# A helical minibinder against FlgN

The starting design is a 63-residue minibinder that lays its first and third helices against the FlgN protein of Rhodohalobacter mucosus. Every structure and binding effect described here is computed, and however plausible, none is a measurement.

Target sequence: MNQTMTIAAADPQPGTGTLAESLKSLCEGYRQTKQLLNKQITAVIGNDLHKLNELIREQTEAYDDLQNSEEQFRSQLVQLFQKYYPDHEHPSLKKVIDAVEGPAAELDDLRENLYTEIDKTEKIRSALVQLLEFASEYNRDTIATLSNLTGGKAESYNPEGKVERGESASIGLNRKI

Starting binder: MDDIEKYIIYQRAKEDLEIIVEYWLDGNKEKAEKEINKKISETDNEEIKKFYKKFKKYLDNLL

Here is the predicted structure of the unmutated complex.
């Protein structure tokens, strides 16, 4: 028996493969961010402020790439969510996973991986801030770097398809007027 | 303690802190904790011991 035409068999629920690819890209983006933060932690402890400044610049580029991945994911999620839940207002990755039949297990694994990567990244970022405070107490050169890092923004991502901007921790500049 | 003394303590300890942080970053939290506790127990100088205890406090918040 000839199989059904290849087009239908290759993608019986169109858009789910693209959503899975966008989730993988997002997970990798968070993983890369985490790796850069780990290097920053090492540079802080080693009092290598030149290296730390270089890594901060690299993080800005990685942040741009992460933003692009988040936009792609959100676009794919919205499109697929509207197909299954046309009358609902708020896209939900969990609801999309509940609606699809074939790739639900893969998408759910990717969703869990994304939660894990986001959580690990937030913990490492918090660690970097705390270690900068420790190092600044014992090393005056680190004080200047800590002041330069305050006021930066960080975005956190909710795997349920919403992008939330975090007003990240202030580090030492709260005393300016 | 003045800034020069703080800097000297940091420079003396820096290599050990790097090793401890590398264990922690590699996910070996048990070994990181054992090593910092070892530094605290081995140090007779109260200012250096206080330095390692403060670092341990930051590390414990992260573990």
């Amino acid at each position: 028996m000839n199989q059904t035409m290849t087009i239908a068999a290759a993608d019986p629920q169109p858009g789910t493969g693209t959503l899975a690819e966008s989730l993988k890209s997002l997970c990798e983006g968070y993983r890369q961010t985490k790796q850069l933060l780990n290097k920053q932690i090492t540079a802080v402890i080693g009092n290598d402020l030149h290296k730390l400044n270089e890594l901060i610049r690299e993080q800005t580029e990685a942040y741009d790439d992460l933003q692009n991945s988040e936009e792609q994911f959100r676009s794919q999620l919205v499109q697929l969510f509207q197909k299954y839940y046309p009358d609902h207002e708020h896209p939900s990755l969990k609801k999309v996973i509940d609606a699809v039949e074939g790739p639900a297990a893969e998408l759910d694994d990717l969703r869990e991986n994304l939660y894990t990567e986001i959580d690990k990244t937030e913990k490492i970022r918090s660690a970097l801030v705390q270690l900068l405070e420790f190092a600044s107490e014992y090393n005056r050169d680190t004080i200047a770097t800590l002041s330069n890092l305050t006021g930066g923004k960080a975005e956190s991502y909710n795997p349920e398809g919403k992008v939330e901007r975090g007003e990240s921790a202030s580090i030492g500049l709260n005393r300016k007027i | 303690m003045d800034d020069i003394e703080k800097y000297i303590i940091y420079q003396r300890a820096k290599e050990d802190l790097e090793i401890i942080v590398e264990y922690w970053l590699d996910g070996n939290k048990e070994k990181a904790e054992k090593e910092i506790n070892k530094k605290i127990s081995e140090t007779d100088n109260e200012e250096i011991k206080k330095f390692y205890k403060k670092f341990k406090k930051y590390l414990d918040n992260l573990l």

The site is mostly helical, with one stretch around target I45 and another around target F134 and Y138. Binder helix 1 touches both, while helix 3 follows the second. Each variant is made from the running best, initially this design, and swaps always name binder residues.

## The helices along I45 and F134

Is the K6→N, K54→E, F55→P variant predicted to bind the target more weakly than the running best, or more strongly? More weakly, the prediction says. In the starting design, K6 rests on target Y138, K54 forms a salt bridge with target E137, and F55 covers target L131 and F134. The variant has no reliable placement, so its contacts are unknown. Like charges facing each other and a proline inside a helix are both plausible causes.

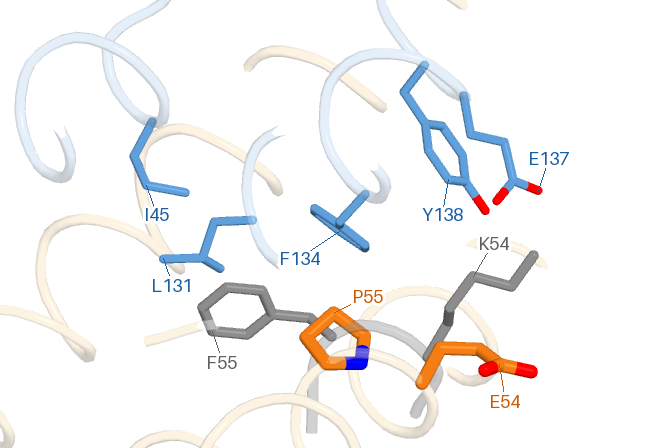
K54→E and F55→P laid onto the earlier pose near target L131, F134 and E137, with old side chains gray, new ones orange and target residues blue. Here and below, any dashes link polar atoms that lie close in one sampled model; the text counts only contacts that most of the models share.

Is the V21→A variant expected to bind better or worse? Worse, as modelled, and without a settled position. V21 sits against target I45, and alanine probably offers too little nonpolar surface to cover it.

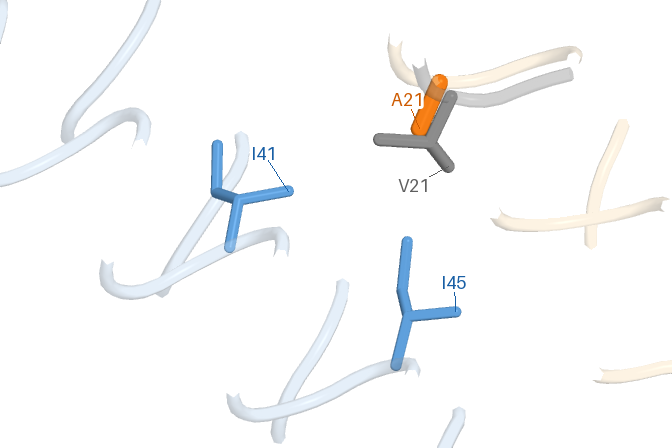
V21→A beside target I41 and I45.

Will Y10→V with E18→S let the modelled binder engage the target more strongly? No, far less strongly in the prediction, which leaves the pose uncertain. Y10 bridges the site, hydrogen bonding to the backbone of target V44 and I45 while touching F134, A135 and Y138. Binder E18 lies over target I45 and G46. Both replacements are shorter and may fail to reach those partners.

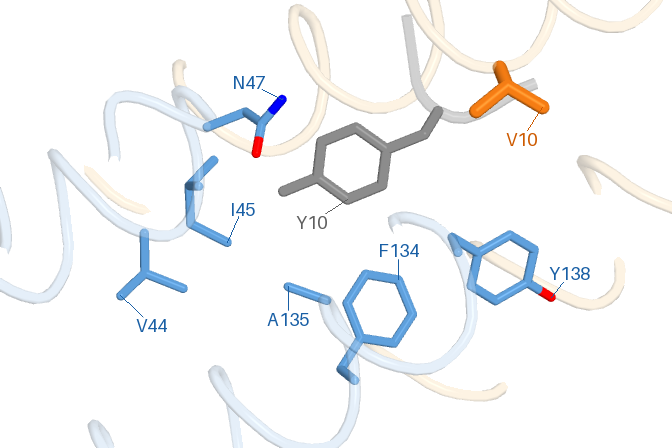
Y10→V laid onto the earlier pose among target V44, I45, F134 and Y138.

With D3→E, Y10→L and V21→D, is predicted binding weaker or stronger? Much weaker, as computed, with no dependable pose. Glutamate keeps the charge that pairs D3 with target R140. The likelier culprits are leucine, which lacks the hydroxyl of Y10, and aspartate, which brings a charge toward the nonpolar target I45.

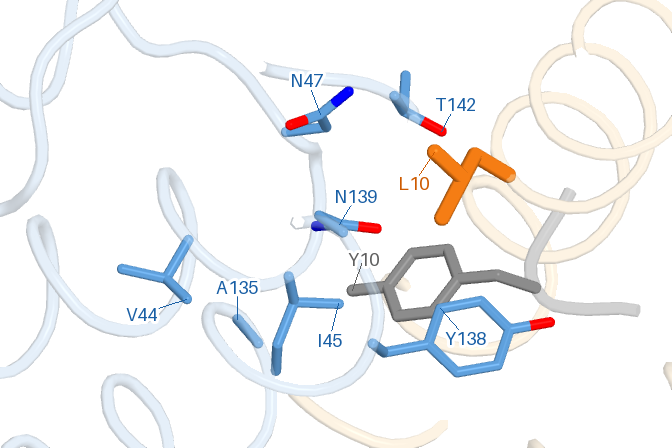
Y10→L near target V44, I45, A135 and Y138.

Would the Q11→F variant fare better or worse? Its predicted binding is far worse, and its placement is unclear. Q11 only grazes target loop residues N47 and N139, so lost contacts explain little. A bulky nonpolar ring may be a poor neighbor for these polar side chains.

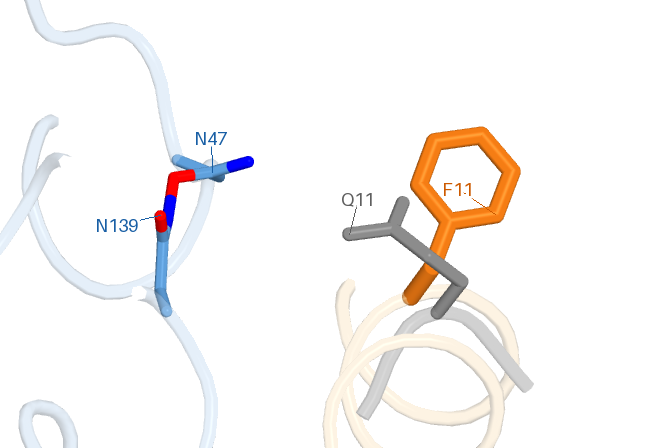
Q11→F beside target N47 and N139.

Will K6→P and K14→M strengthen the predicted hold? No, it is expected to be much weaker, and no trustworthy pose emerges. K6 leans on target Y138 and K14 on target G46. Proline could distort helix 1, while methionine keeps a long chain but drops the charged tip. Either could contribute.

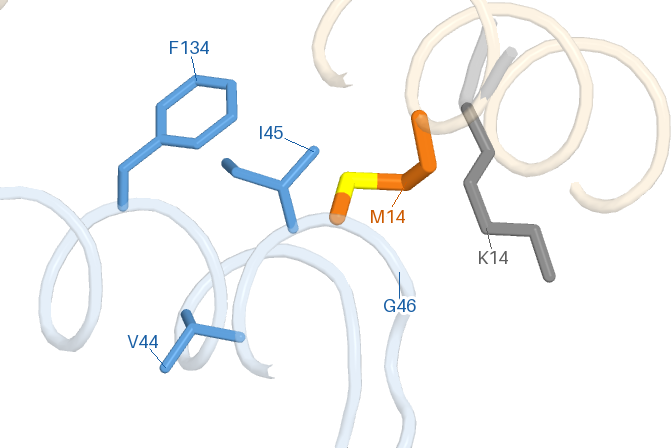
K14→M laid onto the earlier pose near target I45 and G46.

Does the K54→W variant have weaker or stronger computed binding? Far weaker by prediction, with its position unresolved. The lysine in helix 3 does two jobs, laying its carbon chain on target F134 and pairing its charge with E137. Tryptophan cannot form that salt bridge, and its bulk may also be hard to fit.

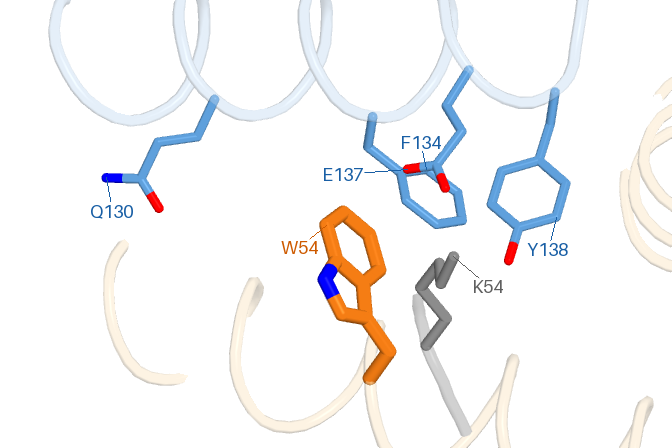
K54→W beside target F134 and E137.

Is the variant with L17→I and L62→Q predicted to bind better or worse? Much worse in the model, which cannot place it reliably. L17 merely brushes target I45 and F134, and L62, near the end of helix 3, rests on target A127. A polar amide may suit that alanine poorly, though isoleucine's different branching could also disturb the fit.

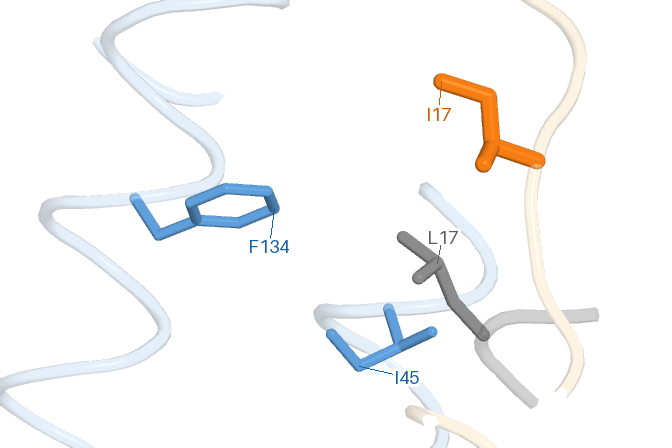
L17→I laid onto the earlier pose near target I45 and F134.

Are V21→M and F51→L expected to let the binder engage more strongly? No, predicted binding falls sharply and the pose becomes doubtful. V21 meets target I45, and F51 meets the rings of target F134 and Y138. Both positions stay nonpolar, which suggests that shape matters too, although neither swap can be singled out.

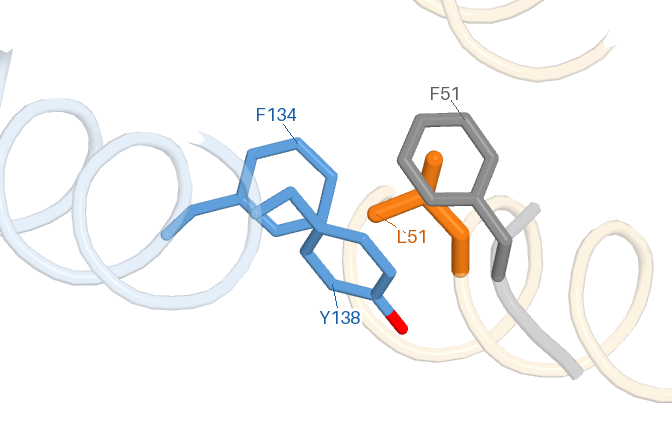
F51→L laid onto the earlier pose beside target F134 and Y138.

## Around I41, A127 and the tyrosine contact

Is the L25→F variant expected to bind more weakly or more strongly? More weakly, as modelled, and it finds no clear seat. L25 fits against target N38 and I41, where a broad, rigid ring may take up too much room.

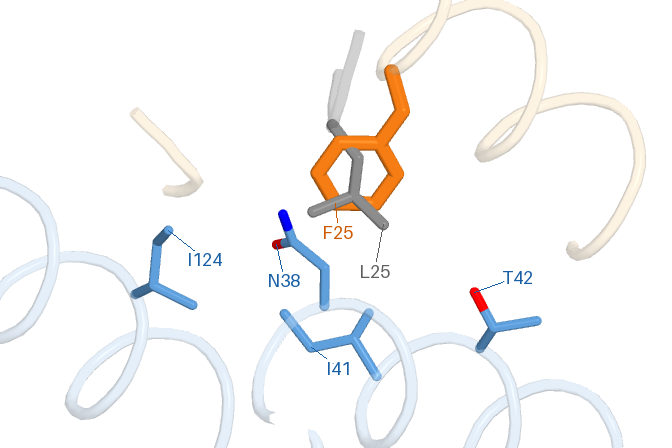
L25→F near target N38, I41 and T42.

Is the variant with Y10→F and L62→D predicted to bind better or worse? Far worse, as computed, with no convincing placement. Phenylalanine keeps the ring of Y10 but loses the hydroxyl that can bond to the target backbone. Aspartate replaces a nonpolar contact on target A127 with a charge. Either change could account for the drop.

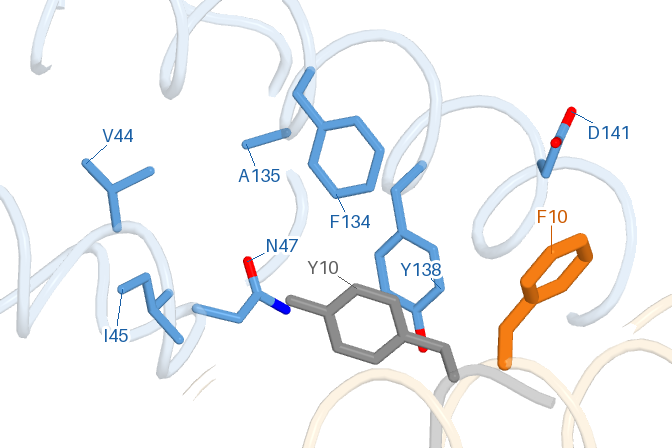
Y10→F among target V44, I45, F134 and Y138.

Will Y10→L, F55→A and N61→Y give stronger modelled engagement? No, predicted binding is weaker and the pose uncertain. The first two swaps remove rings that touch target F134. N61 hardly reaches target Q130, and nothing shows that a tyrosine there makes up for them.

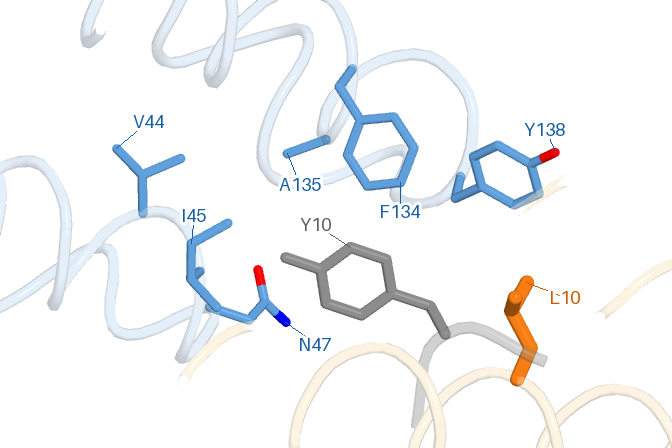
Y10→L laid onto the earlier pose near target I45, F134 and Y138.

## The charged rim and Y138

Is the Y7→R variant predicted to bind more weakly or more strongly? More strongly, the model suggests, and it becomes the running best. Y7 in helix 1 only skims target N47, Y138 and N139, whereas R7 forms a salt bridge with target D141. This swap is made alone, so the gain belongs to it, probably because the long, positive side chain reaches a previously unused acid.

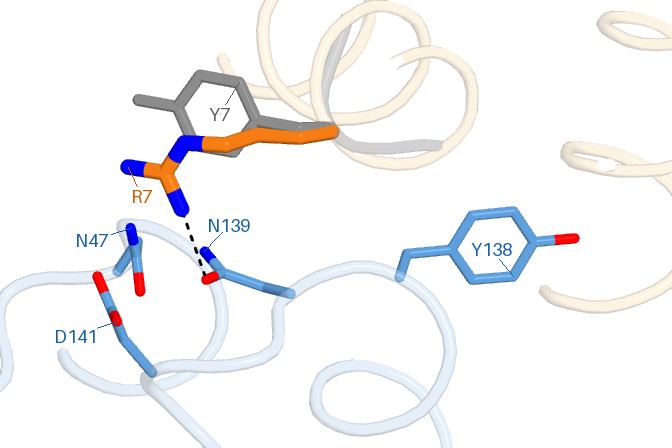
Y7→R near target N47, Y138, N139 and D141.

Is the D3→S, K54→Q, F55→L variant expected to bind better or worse than the running best? Far worse by prediction, with no firm pose, so the Y7→R design stays. Neutral residues cannot keep the salt bridges from D3 to target R140 and from K54 to target E137. Leucine may also cover target F134 less well than F55 does.

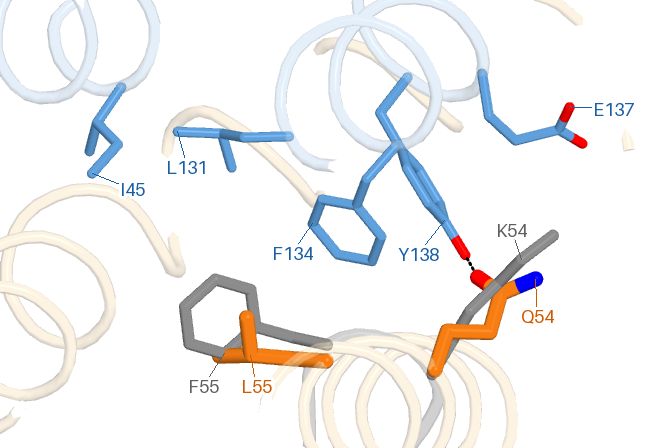
K54→Q and F55→L near target L131, F134 and E137.

Will K6→R, F51→M and N61→K let the modelled binder engage more strongly? Yes, in the prediction, and all three are carried forward. The partners stay the same: R6 lies on target Y138, M51 on F134 and Y138, and K61 just skirts Q130. Nearby, binder I9 now meets target Y138, while Y10 picks up target N139 and loses A135. Flexible methionine may let the helices settle differently, but no single swap can take the credit.

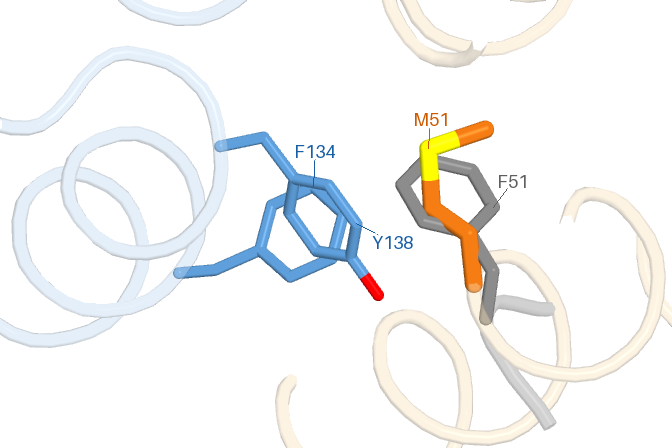
F51→M against target F134 and Y138.

## The length of helix 1 and its neighbors

With E18→K and K29→D, is computed binding weaker or stronger? Stronger, as modelled, and both swaps join the running best. K18 lies over target I45 and G46 just as the glutamate did, and position 29 in helix 2 has no lasting target contact before or after. The contacts do not explain the gain.

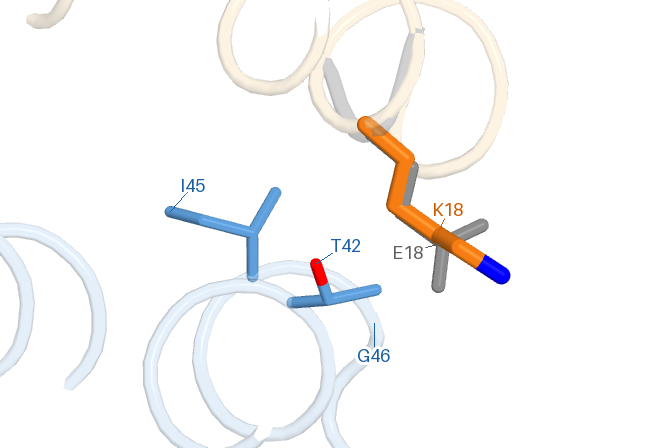
E18→K near target T42, I45 and G46.

Is the I9→V, Y10→Q, W24→Y variant expected to bind better or worse? Much worse in the prediction, with no reliable placement, so none of these swaps is kept. Each shrinks a contacting side chain: I9 on target Y138, W24 on target I124 and A127, and Y10 between target I45 and F134. Glutamine can hydrogen bond, but probably cannot replace the ring's broad contact.

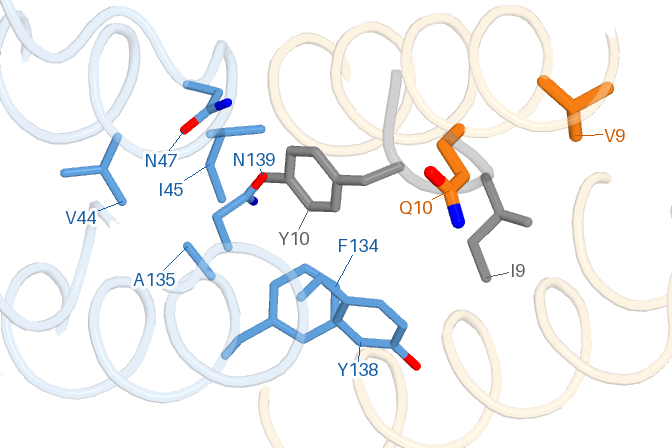
Y10→Q and I9→V laid onto the earlier pose near target I45, F134 and Y138.

## The whole interface

The best design overall carries K6→R, Y7→R, E18→K, K29→D, F51→M and N61→K. Its predicted binding is far better than the start's, and its interface is modelled with confidence.

Final binder: MDDIERRIIYQRAKEDLKIIVEYWLDGNDEKAEKEINKKISETDNEEIKKMYKKFKKYLDKLL

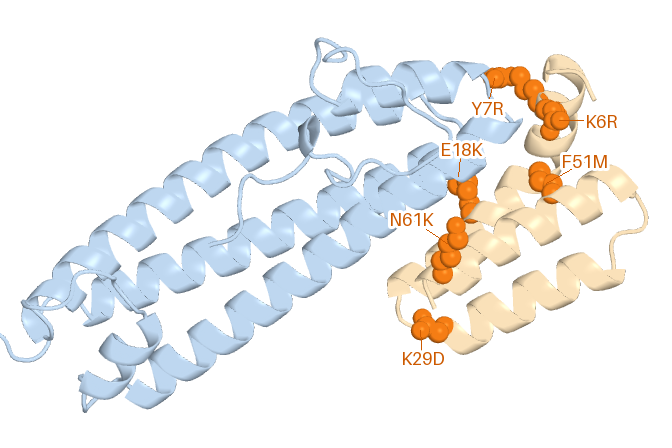
The final complex, with the target pale blue, the binder pale orange and side chains that differ from the start as orange spheres.

The predictions favor a largely nonpolar center built around target I45, F134 and Y138. Binder Y10 touches all three and hydrogen bonds to the backbone of I45. Every variant replacing it fares worse, although each also carries other swaps. Binder L17, M51, F55 and Y58 surround target F134, and methionine at 51 shows that a ring is not required there. Binder V21 and L25 cover target I41 and I45 with moderate aliphatic side chains, while W24 and L62 add nonpolar contact around target A127.

At the rim, the predictions favor complementary charges: binder D3 for target R140, R7 for D141 and K54 for E137. Long side chains also fit, with binder R6 on target Y138 and K14 and K18 over target G46.

The single swaps argue against shrinking position 21 to alanine or putting large rings at 11, 25 or 54. With less certainty, the combined swaps argue against prolines in the contacting helices, acids at 21 or 62, and giving up the rim's salt bridges.